We began with a 119-residue nanobody set against a SpoVG family protein from Bacillota. Every structure and binding effect here was predicted by computer, and none was measured.

The target: MNRQQNAVRPSESPPMEIEVKIYRPSPKGPVLADASVTLNGCFAIRGVQVREGKNGPFISMPSRQVRGEYRDICFPCTREFKQSFDQAVLNAYRMELTQDMEQPPEEQLEQDGPALGGMTM

The starting design: EVQLLESGGGLVQPGGSLRLSCAASGRTSGIKLMAWFRQAPGKERELVSEITNKGKTNYADSVKGRFTISRDNSKNTLYLQMNSLKPEDTAVYYCNAARKRRSSVFVYWGQGTLVTVSS

Numbering ran sequentially along each chain, not by an antibody scheme, and residues are the binder's unless assigned to the target.

CDR3 lay along a target strand, with V105 and V107 making backbone hydrogen bonds to target V20 and I18. Their side chains rested against a target helix, as did framework residues F37, R45 and W109. Each candidate was made from the best design so far, the parent sequence.

## Candidate 1

The bottom line on N53D with V107F was improved predicted binding, and both were kept. In CDR3, valine had reached only target A88, while phenylalanine also met V20, N91 and A92, plausibly filling the space between strand and helix. Position 53, in CDR2, had no steady contact either way, but the pose shifted and neither mutation was tested alone.

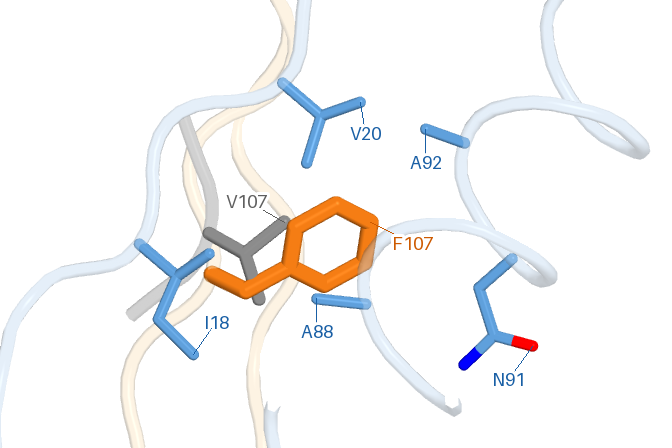
V107F beside target I18, V20, A88, N91 and A92, with the old side chain gray, the new orange and the target blue. Each close-up shows one of several predicted models, with close polar atoms joined by dashes; some don't hold up in repeat predictions, and the text doesn't count them.

## Candidate 2

Relative to the parent sequence, F106Y with F107Y greatly weakened the modelled association. Y106 hydrogen-bonded to target E19 but left E17. Y107 hydrogen-bonded to target N91 and A92 but left V20, suggesting that polar bonds were poor compensation for nonpolar packing.

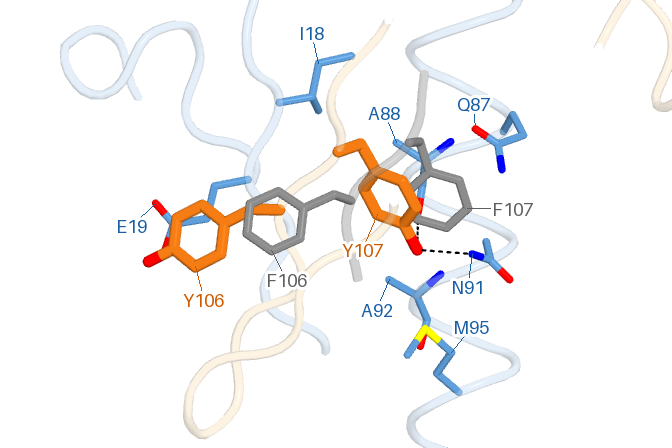
F106Y and F107Y near target I18, E19, N91 and A92.

## Candidate 3

The sequence containing S104L and V105I was predicted to bind far more loosely. S104 had hydrogen-bonded to target E19, and V105 had nestled against target A92 and M95. Larger side chains may have crowded the strand pairing, though no reliable pose emerged.

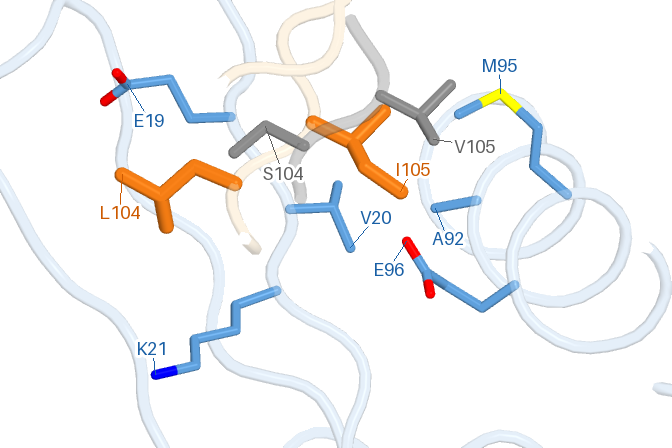
S104L and V105I near target E19, V20, A92 and M95.

## Candidate 4

For K32N with F107W, the verdict was much poorer predicted binding. K32, in CDR1, had only grazed target M95, whereas F107 had been closely surrounded. Tryptophan may have been too bulky, but the complex could not be confidently placed.

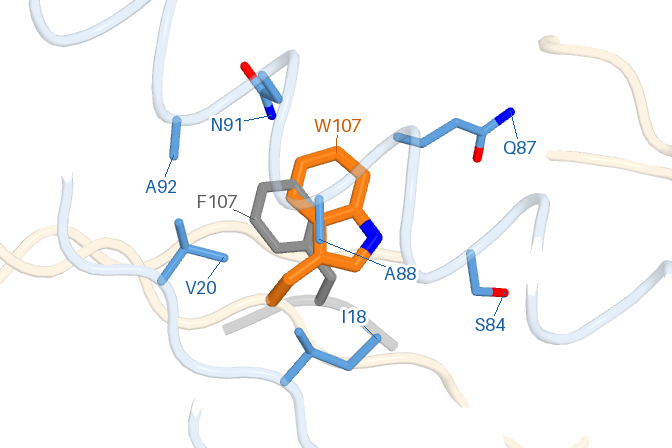
F107W among target I18, V20, A88 and N91.

## Candidate 5

Against the parent sequence, K54R with F107S weakened the computed association. Neither residue at CDR2 position 54 held a contact. Serine preserved the backbone bond to target I18 but leaned only on A88, probably leaving the ring's space unfilled.

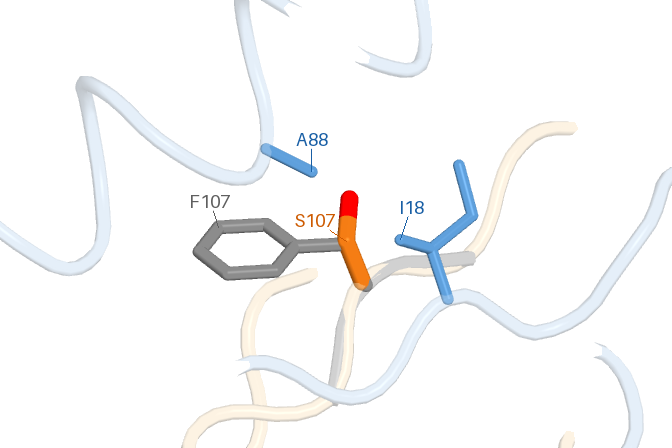
F107S by target I18 and A88, with the old binder overlaid on the new pose.

## Candidate 6

The candidate carrying S103G and F107N was expected to bind more loosely. Glycine gave up most of serine's contact with target K21. N107 hydrogen-bonded to target A88 and N91 but lost V20 and A92, again suggesting that this site preferred nonpolar bulk.

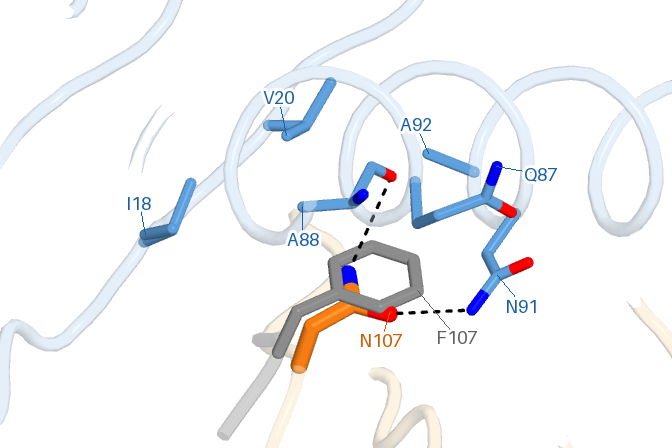
F107N among target V20, A88, N91 and A92.

## Candidate 7

F107L with Y108N came down to poorer predicted binding. Leucine touched target Q87 and A88 without matching the ring's reach, so being hydrophobic was perhaps not enough. N108 retained a hydrogen bond to target E17 but lost tyrosine's packing there.

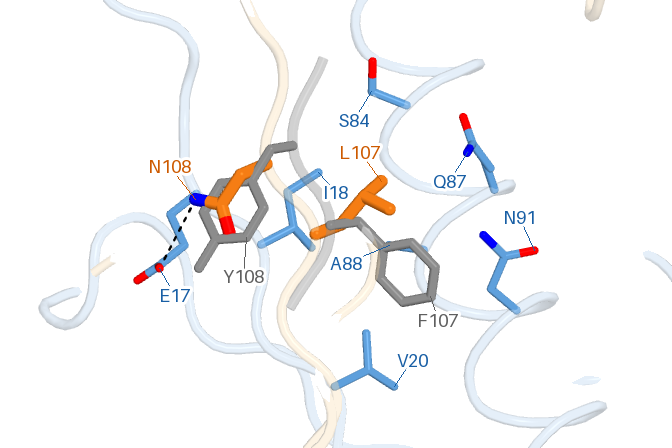
F107L and Y108N near target E17, I18, Q87 and A88.

## Candidate 8

Relative to the parent sequence, S29F with N58K strengthened the modelled association, and both were carried forward. Neither position, in CDR1 and CDR2 respectively, had a steady target contact before or after. The pose shifted, but the contacts did not explain the gain.

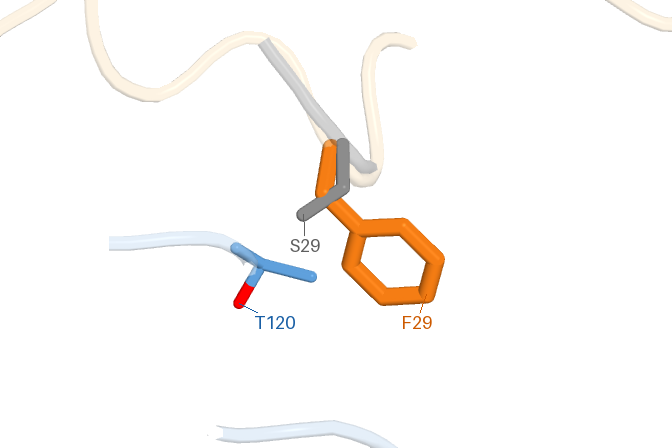
S29F and target T120, with the old binder overlaid on the new pose.

## Candidate 9

The sequence containing S103N and S104E bound far more loosely in the prediction, with no dependable pose. The serines had hydrogen-bonded to target K21 and E19, respectively. Glutamate beside target E19 could have brought both charge repulsion and crowding.

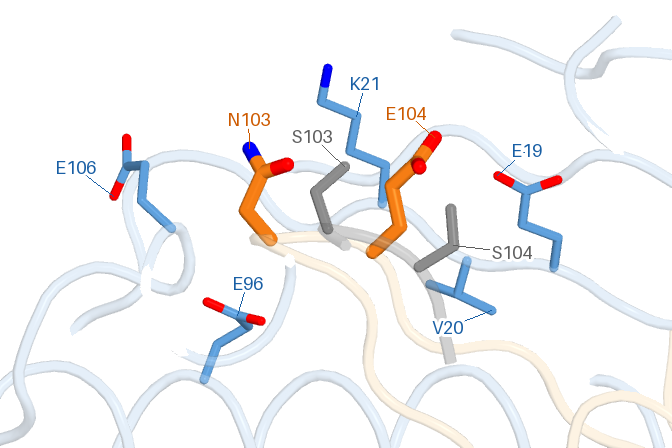
S103N and S104E near target E19, V20 and K21.

## Candidate 10

The bottom line on F29S with N96D was much poorer computed binding. Position 29 still lacked steady contacts, while aspartate at the base of CDR3 lost asparagine's hydrogen bond to target Q87. The reversal, the lost bond or the new charge could each have contributed.

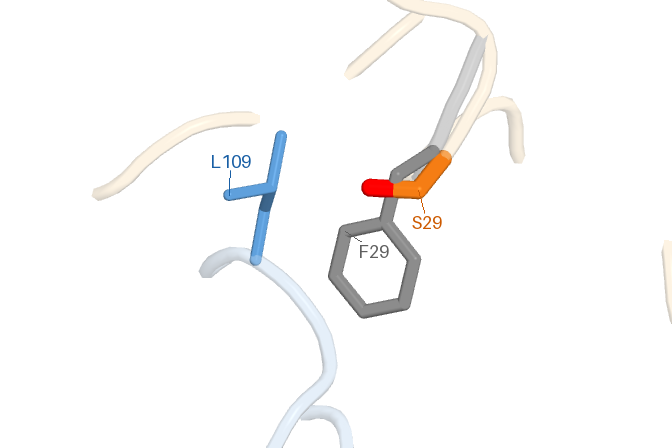
F29S and target L109, with the old binder overlaid on the new pose.

## Candidate 11

Compared with the parent sequence, V105T with F107Q sharply weakened the predicted association. Both original side chains had presented nonpolar surfaces to the target helix around A92. Polar replacements probably suited that patch badly, although their placement remained uncertain.

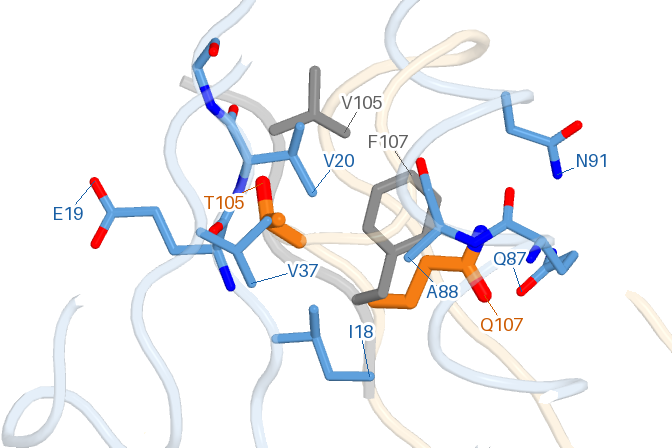
V105T and F107Q overlaid on the earlier pose, near target I18, V20, A88 and N91.

## Candidate 12

With R101V and F106D, the nanobody was modelled to bind far more loosely, and no trustworthy pose appeared. R101, in CDR3, had merely brushed target D112. F106 had lain across target E17 and E19, where aspartate would likely be repelled.

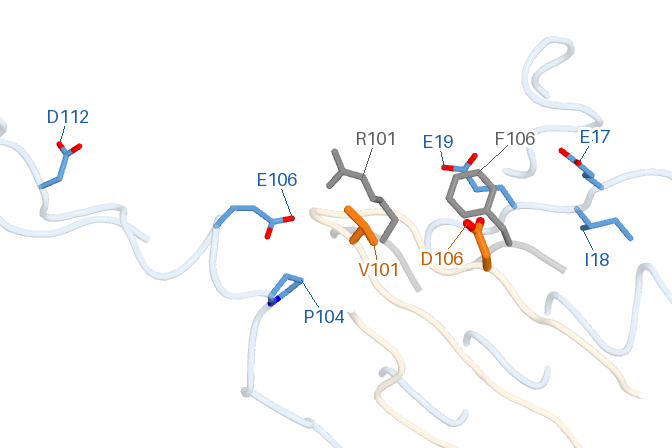
R101V and F106D near target E17, E19 and D112.

## Candidate 13

For K32F with S103N, the result was improved predicted binding, and both joined the parent sequence. Position 32 exchanged packing against target M95 for a glancing touch on P105. N103 rested against target K21 without serine's hydrogen bond.

As the pose shifted, R27 formed a salt bridge with target E107, and L33 met target E102 and P104. The gain may therefore have come indirectly, through this acidic target loop.

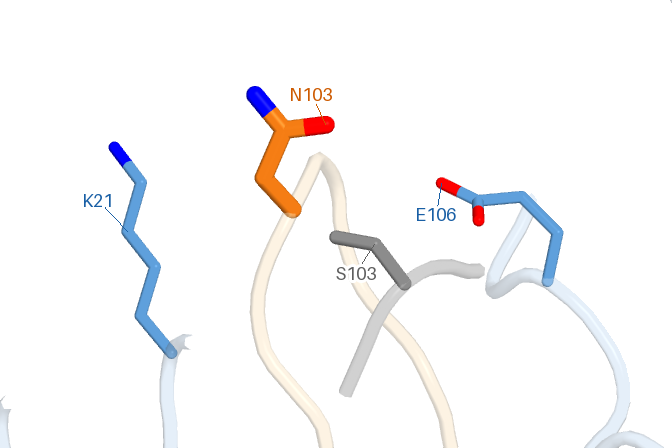
S103N beside target K21 and E106.

## Candidate 14

Relative to the new parent sequence, R27K with Y108V greatly weakened the computed association. K27 lost the salt bridge to target E107, and valine surrendered tyrosine's hydrogen bond and most of its packing at target E17. L33 also left the target loop, so several losses may have added up.

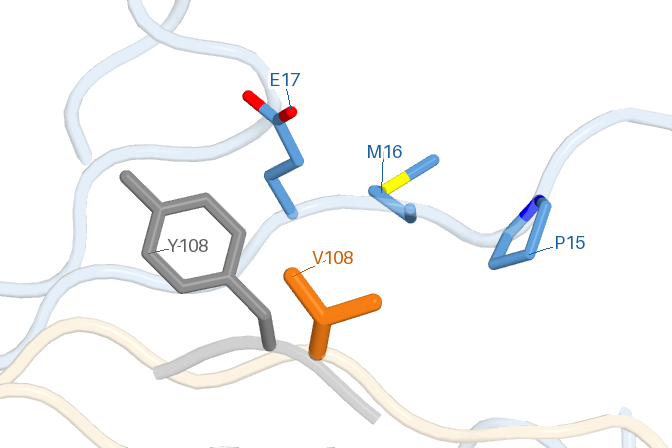
Y108V beside target P15, M16 and E17.

## Candidate 15

The sequence containing K56A and N103S was predicted to bind about as tightly, so the parent sequence stayed. Alanine removed a CDR2 salt bridge to target E102, while serine regained its hydrogen bond to target K21. R27 and K58 lost their bridges too, and R101 gained one with target D112. These exchanges either balanced or mattered little.

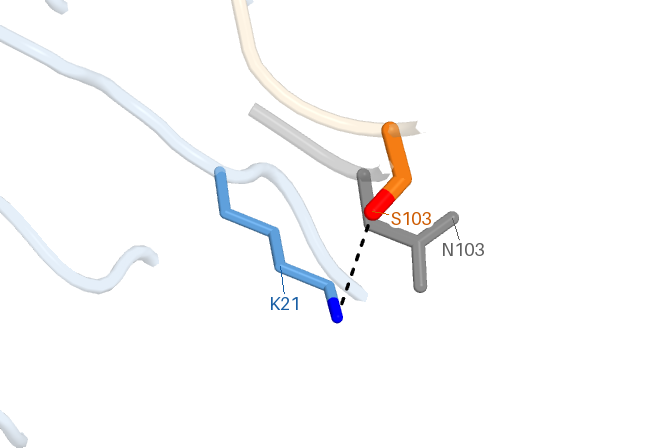
N103S beside target K21.

## Candidate 16

The verdict on K54N with S104L was much poorer predicted binding, without a credible pose. K54 had held no steady contact, while leucine could not reproduce serine's side-chain hydrogen bond to target E19. This repeat setback with S104L suggested a need for something small and polar.

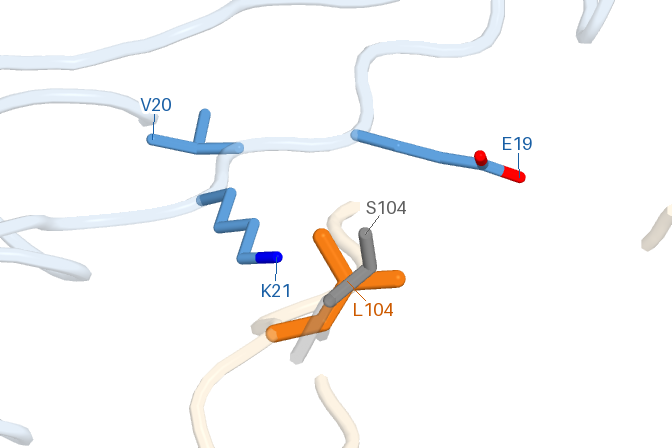
S104L near target E19, V20 and K21.

## Candidate 17

Against the parent sequence, K58N with F107N severely weakened the modelled association. N58 lost the salt bridge to target E102. N107 kept the backbone bond to target I18, but packing that had spanned target V20, A88, N91, A92 and M95 shrank to A88.

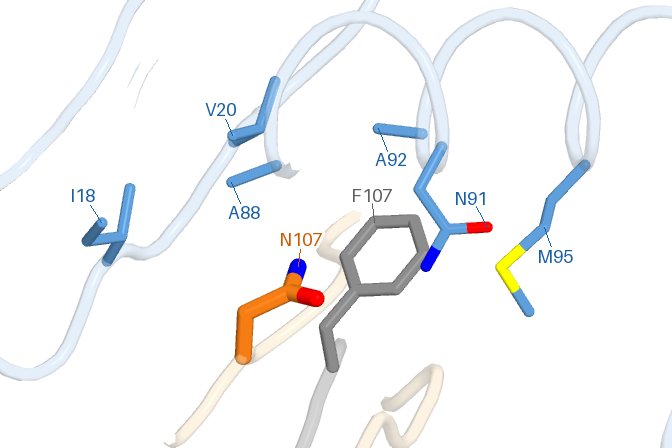
F107N among target I18, V20, A88, N91, A92 and M95.

## Candidate 18

The sequence containing L33I and K58N bound with roughly unchanged predicted tightness and was not adopted. Both positions let go of target E102, and I33 also left target P104, only skimming M95. Since K58N was tolerated here, F107N was the likelier cause of the previous decline.

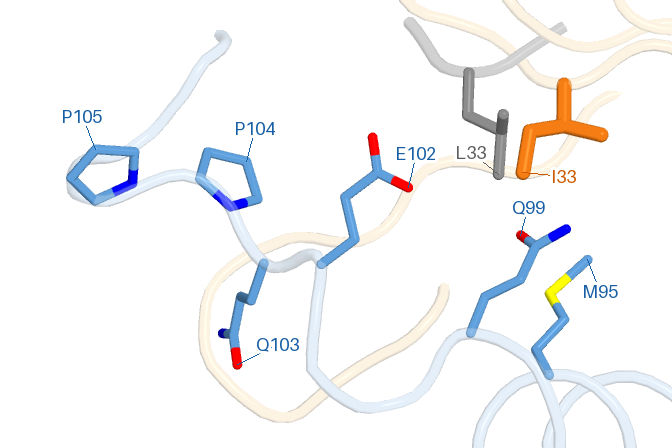
L33I near target M95, E102 and P104.

## The design and its target

The best design was candidate 13, which carried S29F, K32F, N53D, N58K, S103N and V107F. Its predicted binding was far better than the starting design's, and its interface was confidently modelled.

Its sequence: EVQLLESGGGLVQPGGSLRLSCAASGRTFGIFLMAWFRQAPGKERELVSEITDKGKTKYADSVKGRFTISRDNSKNTLYLQMNSLKPEDTAVYYCNAARKRRNSVFFYWGQGTLVTVSS

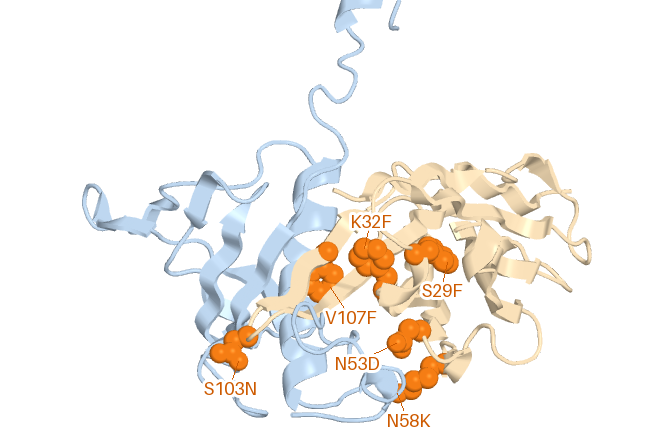
The final complex, with the target pale blue, the binder pale orange and the mutated side chains as orange spheres.

The predictions favored a CDR3 that paired its backbone with target I18 and V20, with framework R45 and W109 braced against the helix. Position 107 did best with phenylalanine between strand and helix, and every candidate that substituted something smaller, larger or more polar fared worse. Around it, the preference was for a small hydrogen-bonding serine at 104, a compact nonpolar valine at 105, and aromatic F106 and Y108 against the target strand's acidic face. Because mutations came in pairs, these preferences remained inferences.

Basic residues at 27, 56 and 58 complemented the acidic target loop, but their salt bridges could be lost at little predicted cost. What the predictions argued against was bulk at 104 and 105, negative charge facing target E17 and E19, and trading the phenyl ring at 107 for hydrogen bonds.